Mutating an antibody Fv against a prophage tail protein

The target is the P2-like prophage tail protein X from Paraburkholderia. Its site combines an N-terminal strand, the loop that follows, a short helix with exposed hydrophobic side chains, and part of the C-terminal tail.

The target sequence is: MAKTIRTSDGDVLDELCYAFYGSLAGVVEAVYEANPGLAARTQPFAAGILITLPDLDVQRDEPVQLWT

The starting antibody Fv is: VH: QVQLQQSGPRLVRPSQTLSLTCAISGDSITNTDYAWSWIRQSPSRGLEWLGRTYYRSRWRNDYAVSVKSRITVNPDTSRNQFTLQLNSVTPEDTALYYCARELDTDTEIYIEYWGQGTLVTVSS VL: QSALTQPASVSGSPGQSITISCTGTSSDGVHLVLVTWYQQHPDKAPKVLLYYASDRPSGVSSRFSGSKSGNTASLTISGLQAEDQADYHCSSRVGGGLWVFGGGTKLTVL

Structure prediction before any mutation:
Amino acid sequence: MAKTIRTSDGDVLDELCYAFYGSLAGVVEAVYEANPGLAARTQPFAAGILITLPDLDVQRDEPVQLWT
Amino acid sequence: QVQLQQSGPRLVRPSQTLSLTCAISGDSITNTDYAWSWIRQSPSRGLEWLGRTYYRSRWRNDYAVSVKSRITVNPDTSRNQFTLQLNSVTPEDTALYYCARELDTDTEIYIEYWGQGTLVTVSS
Amino acid sequence: QSALTQPASVSGSPGQSITISCTGTSSDGVHLVLVTWYQQHPDKAPKVLLYYASDRPSGVSSRFSGSKSGNTASLTISGLQAEDQADYHCSSRVGGGLWVFGGGTKLTVL
């Protein structure tokens, strides 16, 4: 199920995507496709931007702590 | 109004399994707006989110990296409850354990309601 | 050690405003997203104050406000009252839906 979140001042899309999905492979592109006009916005984002996070079946990356 | 009622032993021996139950009233464990989680609190490590179970087309789980090898969170739909099992406990697992309902809607994502907690001591 | 850094304690007088900070640590790779603040009175379970860094759930006083800039989030309590004396915890979403917490801040109202 897709979710809509509201940005905080200083949010960056790849950090949001990683926190939500656990992976960046293909995720950022899918989020841009779900959010027309988002790619044109300056990052880091100002507070109050609504971002739709589509329901994606992604493989979660192994956490850095486990690898090191 | 939702209520979370915890039960389970308060003393567990090292190397054994810590098991706790959280009974839900006023809501269904299958409600897709929510996830059902365990969090613990100790003086040395503060609050630690441990894991959740939730229904999204099927039962799913997410577990904190620190406990992933030892933890299981299971739903019981017939009793409208969920359990925590933490294997191979040590004294470092001594903590106040909370069950909680996470709100996980289209627009709201946070830990909404917490049980009152169960102090579990891991000691010989 | 906590994934998020908070001051161990803060204090203020009734009627004043205070701010509690919460910073993600770059060494652990934690960048603050979906910041949530919880209030915890002694011997009670935590209660949510703010989510998405600044949004208030229904029933939370407008005296509680929040912001985030860079990798530091702030909780501000205006018009400080004796009942605000409690522990305050920040949290962040990490790694595909997991949560981590700060070490907590004890607020004393003098």
């Amino acid at each position: 199920m897709a979710k809509t979140i509201r940005t905080s001042d200083g949010d960056v899309l790849d950090e949001l995507c990683y926190a939500f999905y656990g992976s960046l492979a293909g995720v950022v592109e899918a989020v841009y496709e779900a959010n027309p006009g988002l790619a044109a916005r300056t990052q880091p984002f100002a507070a109050g931007i609504l971002i739709t996070l589509p329901d994606l079946d992604v493989q979660r990356d192994e956490p850095v702590q486990l690898w090191t | 109004q939702v209520q979370l009622q915890q039960s389970g032993p308060r003393l567990v021996r090292p190397s054994q399994t810590l098991s706790l139950t959280c009974a839900i009233s006023g809501d269904s464990i299958t409600n897709t707006d929510y996830a059902w989680s365990w969090i613990r609190q100790s003086p040395s490590r503060g609050l630690e989110w441990l894991g959740r179970t939730y229904y999204r087309s099927r039962w799913r789980n997410d577990y904190a990296v620190s406990v992933k090898s030892r933890i299981t969170v299971n739903p019981d739909t017939s009793r409208n409850q969920f359990t925590l099992q933490l294997n191979s406990v040590t004294p470092e697992d001594t903590a106040l354990y909370y069950c909680a309902r996470e709100l996980d809607t289209d627009t709201e994502i946070y830990i909404e309601y917490w049980g009152q907690g169960t102090l579990v001591t891991v000691s010989s | 050690q906590s994934a998020l850094t908070q001051p161990a304690s803060v204090s203020g007088s009734p009627g004043q405003s205070i701010t509690i900070s919460c910073t993600g640590t770059s060494s652990d790779g934690v960048h603050l997203v979906l910041v949530t603040w919880y209030q915890q009175h002694p011997d009670k379970a935590p209660k949510v104050l703010l989510y998405y860094a600044s949004d208030r759930p229904s029933g939370v006083s407008s005296r509680f406000s929040g912001s985030k800039s860079g990798n530091t989030a702030s909780l501000t309590i205006s018009g400080l009252q004796a009942e605000d004396q409690a522990d305050y915890h920040c949290s962040s979403r990490v790694g595909g839906g997991l949560w981590v917490f700060g070490g907590g801040t004890k607020l004393t109202v003098l």

Numbering runs sequentially along each chain rather than by an antibody scheme. Antibody residues carry VH or VL, and residues without a chain label belong to the target. Nothing here is measured experimentally; the structures and binding effects are all computational predictions. Each candidate is built on the working design, the best so far, and compared with it.

As a result of VH Thr107 to Val, the first candidate gains a great deal of predicted affinity. In CDR-H3, the threonine only grazes target Thr4, whereas the valine hydrogen bonds through its backbone to Arg6. Nearby, VH Asp106 now holds the Thr4 backbone with its side chain instead of its main chain. Farther off, the VL Gly95 backbone picks up Arg60, and VL Val33 leaves Glu15. Valine's side chain cannot hydrogen bond, so it probably helps by settling the loop against the target strand. This becomes the working design.

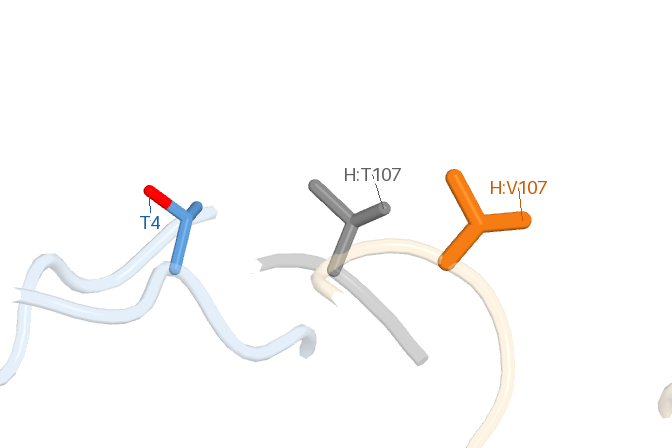
VH Thr107 to Val is shown beside target Thr4, with the old side chain gray, the new one orange and the target blue. Dashes in these pictures mark polar contacts in a single prediction; the text counts only contacts that most of the models share.

With VL His31 to Tyr and VL Arg93 to Ile applied, predicted binding is enhanced. In CDR-L1, the histidine bonds to and rests on Glu15; tyrosine keeps the packing and reaches the backbone of Gly10 and Asp11, as well as the Asp11 side chain. In CDR-L3, isoleucine covers Ala19 and Phe20 as arginine does, without putting a positive charge near Lys3. Either could account for the gain, and both are carried forward.

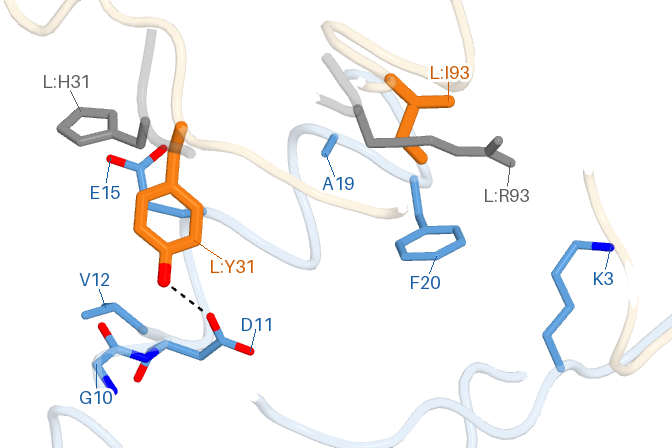
VL His31 to Tyr and VL Arg93 to Ile are shown with target Lys3, Gly10, Asp11, Glu15, Ala19 and Phe20.

With VL Gly96 to His, computed binding goes down. This CDR-L3 glycine pairs its main chain with those of Tyr18 and Ala19 at the end of the helix, and also bonds to Arg60. Histidine finds hydrogen bonds to Arg60 and the Tyr21 backbone but gives up the pairing, apparently a poor trade. VH Lys68 also ends up near the like charge of Arg60. The glycine stays.

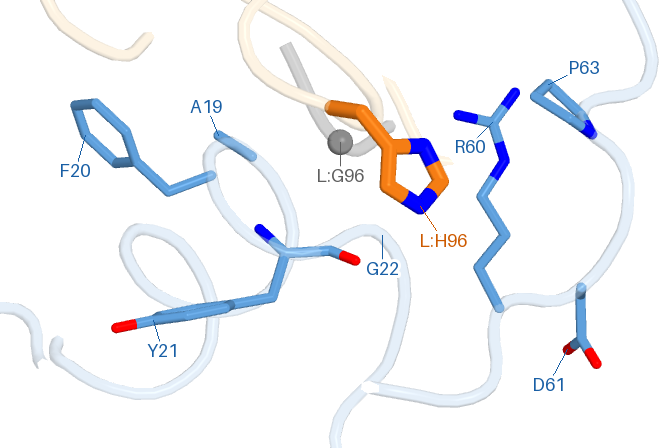
VL Gly96 to His is shown with target Ala19, Tyr21, Gly22 and Arg60.

Modelled binding under VH Arg56 to Asp is roughly preserved. The CDR-H2 arginine hardly reaches Met1. Aspartate hydrogen bonds to the Met1 backbone but sits close to target Asp55, so the bond and the repulsion may cancel. The working design is unchanged.

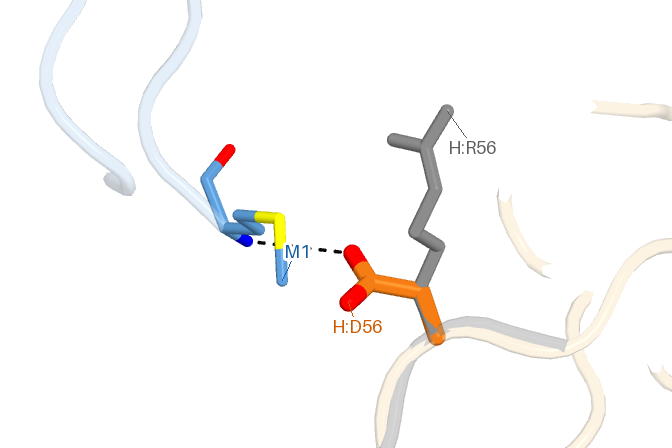
VH Arg56 to Asp is shown near target Met1, with the old binder laid onto the new pose.

Think of VH Arg56 to Phe, VL Val33 to Asn and VL Gly95 to Tyr together as a large downgrade to predicted binding. The complex cannot be placed reliably, so there are no new contacts to read. In the working design, VL Val33 lies against Leu16, Ala19 and Phe20, a patch unlikely to welcome a polar amide, while VL Gly95 bonds to Arg60 and VH Arg56 is peripheral. The blame cannot be divided, and none is kept.

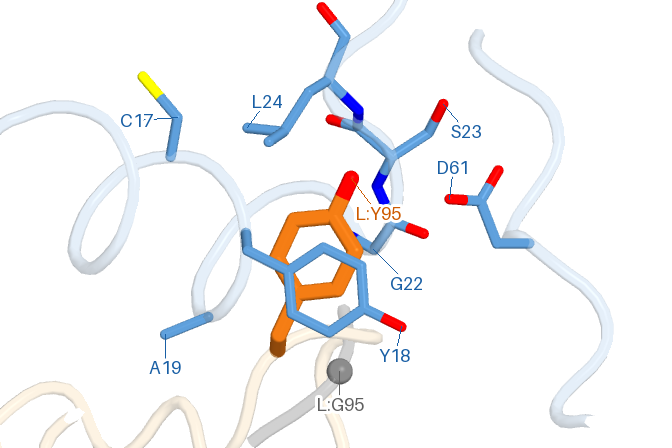
VL Gly95 to Tyr is shown near target Tyr18, Ala19 and Gly22, with the variant laid onto the earlier design's pose.

As a result of VL Leu34 to Asp, predicted affinity is lost. The CDR-L1 leucine leans on the Phe20 ring, while aspartate makes no lasting contact with the target. A short carboxylate is presumably a poor substitute for hydrocarbon beside an aromatic ring, and the leucine is retained.

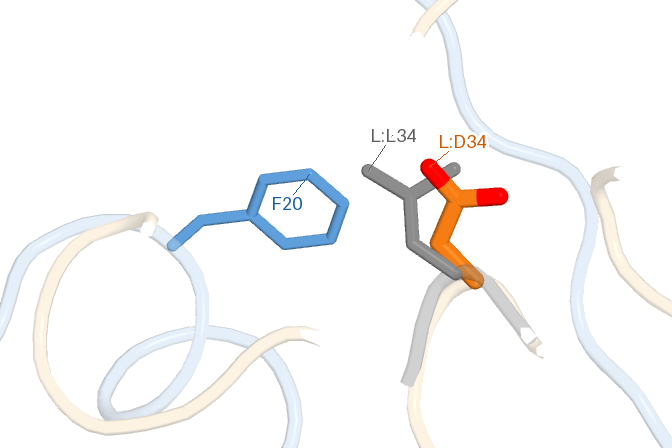
VL Leu34 to Asp is shown beside target Phe20.

With VL Gly96 to Phe applied, binding is expected to be sharply reduced. The ring lies against Tyr21 and Gly22, and the main-chain bond to Ala19 survives, but those to Tyr18 and Arg60 go. As with histidine, added packing does not seem to repay the loss of glycine's close approach. The candidate is dropped.

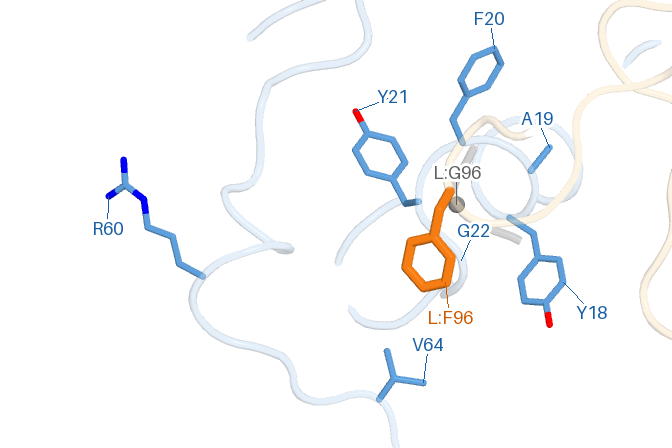
VL Gly96 to Phe is shown with target Tyr18, Ala19, Tyr21, Gly22 and Arg60.

With VH Asp104 to Trp, computed binding stays about where it is. The CDR-H3 aspartate forms a salt bridge with Lys3; tryptophan instead rests on Lys3 and Phe20 and bonds to the lysine through its backbone. Elsewhere, VH Arg60 pairs with target Asp55, VH Asp62 settles against target Arg60, and VH Asp106 against Thr4. These gains appear only to balance the lost charge pair, and the aspartate stays.

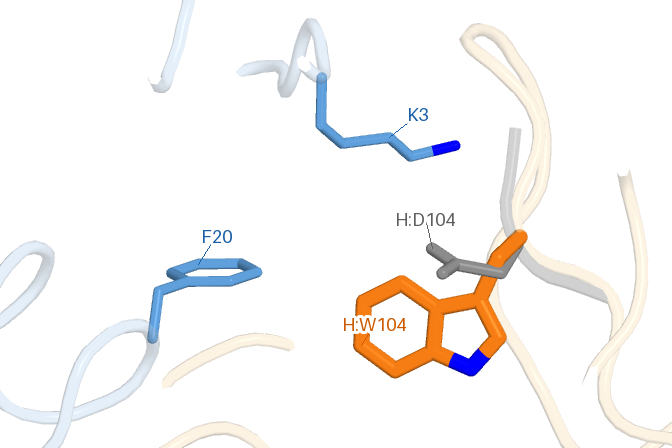
VH Asp104 to Trp is shown with target Lys3 and Phe20, with the old binder laid onto the new pose.

Predicted binding under VL Val33 to Ile is impaired. Both side chains sit against Leu16, Ala19 and Phe20, so the contacts do not explain the difference. There may simply be too little room between CDR-L1 and the helix for another carbon. Valine is kept.

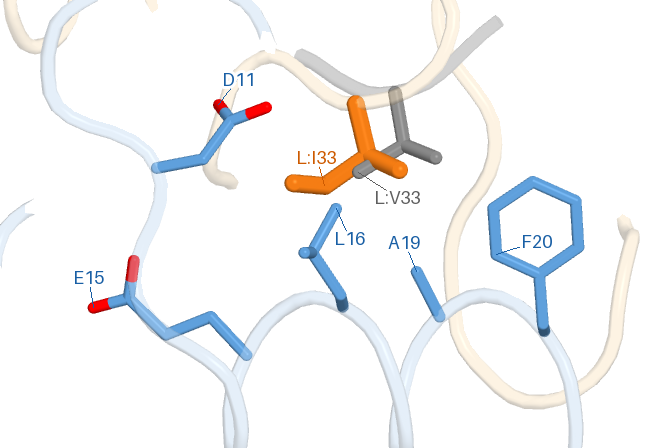
VL Val33 to Ile is shown with target Glu15, Leu16, Ala19 and Phe20.

Think of VL Gly96 to Arg as a downgrade to modelled binding. Glycine's backbone bonds to Tyr18, Ala19 and Arg60 all disappear, and arginine merely skims the stretch from Ala19 to Gly22. The salt bridge from VH Asp62 to target Arg60 goes too. A flexible side chain seems to disturb this fit much as a ring does, and the mutation is set aside.

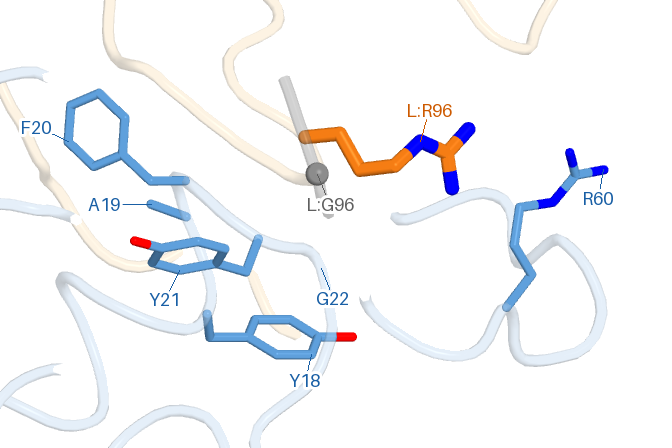
VL Gly96 to Arg is shown with target Tyr18 through Gly22 and Arg60.

As a result of VL Gly95 to Tyr, VL Gly96 to His and VL Leu98 to Val, computed affinity falls. VL Tyr95 lies against Gly22, Arg60 and Pro63 and bonds to the Asp61 backbone, VL His96 bonds to Arg60 and the Tyr21 backbone, and both pair with the Ala19 main chain. VL Val98 loses the leucine's faint touch on Arg60. Despite extra packing elsewhere, the Tyr18 backbone bond and the VH Asp62 salt bridge are missing, which may matter more. None of these mutations is carried forward.

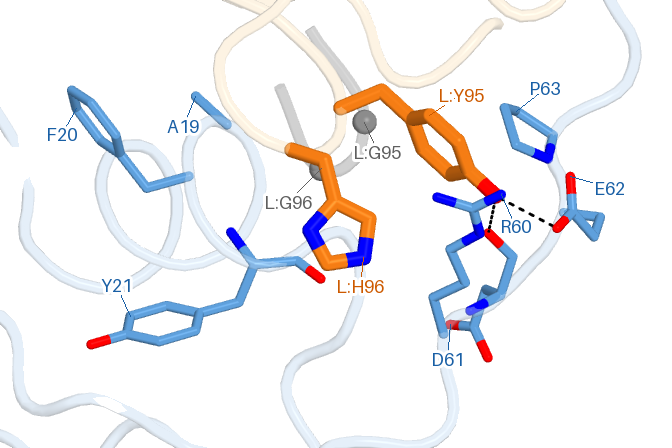
VL Gly95 to Tyr and VL Gly96 to His are shown with target Ala19, Tyr21, Arg60, Asp61 and Pro63.

With VL Gly95 to Pro applied, predicted binding is greatly reduced. Proline exchanges glycine's backbone bond to Arg60 for packing against Tyr18, and the neighbouring VL Gly96 loses its main-chain bond to Tyr18. The constrained proline backbone probably reshapes the CDR-L3 turn. A new salt bridge between VH Arg60 and target Asp55 does not rescue the candidate, which is dropped.

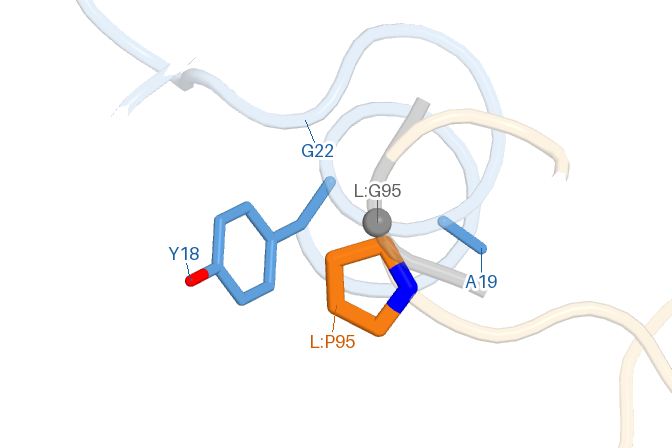
VL Gly95 to Pro is shown with target Tyr18, Ala19 and Gly22.

With VH Asp104 to Asn, VL Tyr31 to His and VL Ile93 to Leu, modelled binding goes down steeply. The Lys3 salt bridge becomes an ordinary hydrogen bond, and VL His31 bonds to Glu15 while letting go of Gly10 and Asp11. VL Leu93 still covers Ala19 and Phe20, and VL Lys68 gains a bond to the Asp9 backbone. The lost polar contacts are the likelier cause, though no mutation is isolated here. The working design stands.

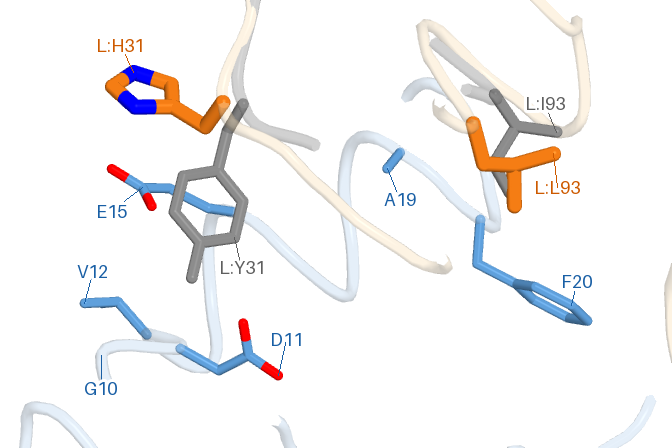
VL Tyr31 to His and VL Ile93 to Leu are shown with target Gly10, Asp11, Glu15, Ala19 and Phe20.

Under VH Ile109 to Met, VL Tyr31 to Met and VL Gly95 to Met, predicted binding is more or less preserved. VH Met109 loosens the isoleucine's contact with Lys3, and VL Met31 trades the tyrosine's hydrogen bonds for packing alone, against Glu15 and Leu16. VL Met95 keeps the backbone bond to Arg60 and adds contact with Tyr18 and Pro63. Gains and losses may offset each other. The candidate is not adopted, but it suggests that VL position 95 can take a side chain.

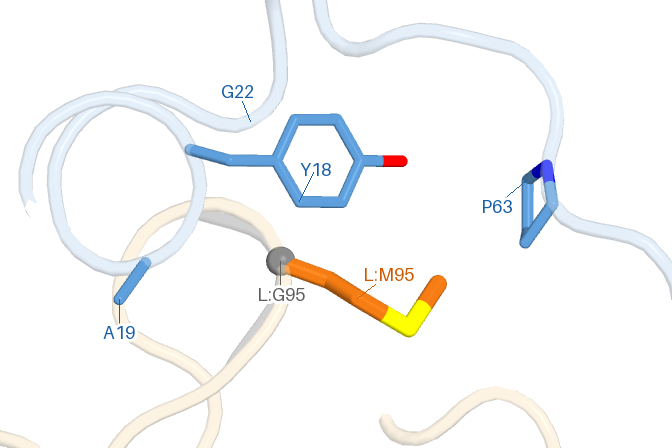
VL Gly95 to Met is shown with target Tyr18, Ala19, Gly22 and Pro63.

Think of VH Arg56 to Asp, VL Asp28 to Gly and VL Asp55 to Glu as an upgrade to computed binding. VH Asp56 again bonds to the Met1 backbone near target Asp55, and now also rests against Met1. VL Gly28 brushes Leu66 and Trp67, where the aspartate has no stable contact. In CDR-L2, VL Glu55 keeps the salt bridge to Arg6, which also gains a bond from the VH Asp106 backbone. Since the VH mutation is about neutral alone, the gain probably involves the VL changes or the combination. All three enter the working design.

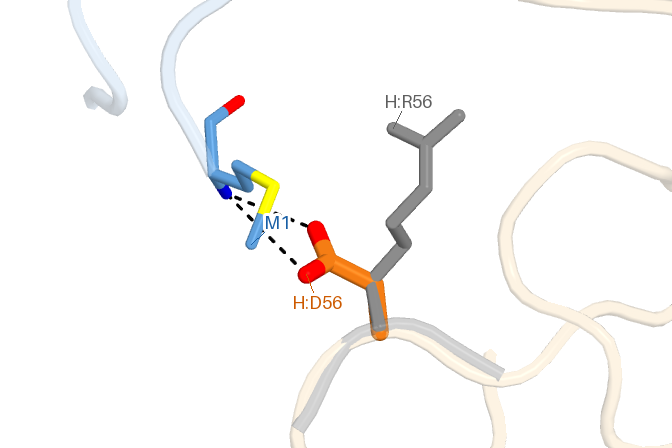
VH Arg56 to Asp is shown beside target Met1, with the old binder laid onto the new pose.

As a result of VH Thr105 to Leu, VL Ile93 to Arg and VL Gly95 to Glu, much predicted affinity is lost. No dependable arrangement of the complex emerges, so any explanation is tentative. In the working design, VH Thr105 makes no persistent contact, VL Ile93 covers Ala19 and Phe20, and VL Gly95 now only skirts the helix end and Arg60. Putting charges back beside that largely hydrophobic surface may be the trouble. The candidate is discarded.

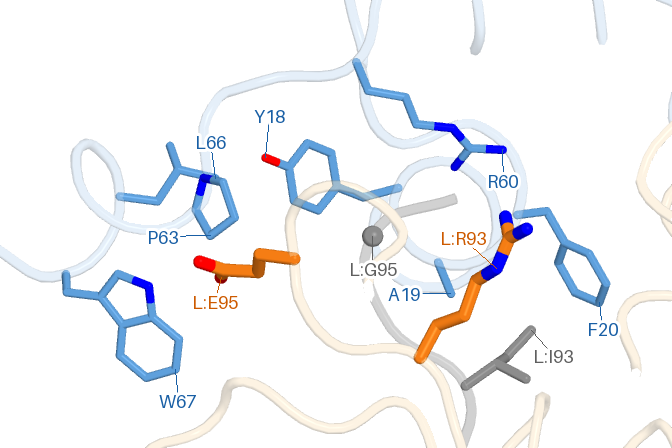
VL Gly95 to Glu and VL Ile93 to Arg are shown with target Tyr18, Ala19, Phe20, Arg60 and Trp67.

The best design overall therefore carries VH Arg56 to Asp, VH Thr107 to Val, VL Asp28 to Gly, VL His31 to Tyr, VL Asp55 to Glu and VL Arg93 to Ile. It is predicted to bind far better than the start, and its interface is modelled with confidence.

Its sequence is: VH: QVQLQQSGPRLVRPSQTLSLTCAISGDSITNTDYAWSWIRQSPSRGLEWLGRTYYDSRWRNDYAVSVKSRITVNPDTSRNQFTLQLNSVTPEDTALYYCARELDTDVEIYIEYWGQGTLVTVSS VL: QSALTQPASVSGSPGQSITISCTGTSSGGVYLVLVTWYQQHPDKAPKVLLYYASERPSGVSSRFSGSKSGNTASLTISGLQAEDQADYHCSSIVGGGLWVFGGGTKLTVL

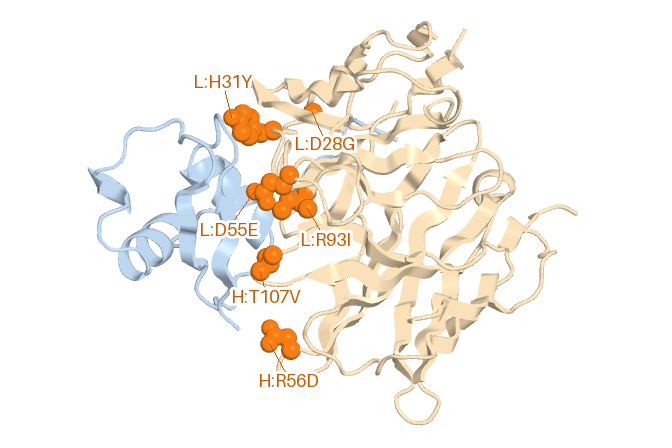
The whole final complex is shown with the target pale blue, the binder pale orange and the side chains that differ from the start as orange spheres.

Along the target strand, the predictions favor valine at VH 107, the only gain traced to a single mutation, with VH Asp106 beside it holding Thr4 and Arg6. Opposite charges line this side of the site: VH Asp104 meets Lys3, VL Glu55 meets Arg6, and VL Lys68 meets Asp11, although tryptophan does about as well at VH 104. VL Tyr52 lies over Ile5 and Arg6, and tyrosine at VL 31, favored jointly with isoleucine at VL 93, reaches the Gly10 backbone. In the tail, Trp67 rests against VL Ala3, VL Val30 and VL Val100, positions that no candidate tests.

Over the helix, the predictions favor modest aliphatic side chains, with VL Val33, VL Leu34 and VL Ile93 covering Leu16, Ala19 and Phe20, and glycine at VL 96 pairing with the Tyr18 and Ala19 backbone. They argue against charge on that hydrophobic patch, extra bulk at VL 33, proline at VL 95, and large side chains at VL 96, where every replacement tried costs the main-chain bond to Tyr18.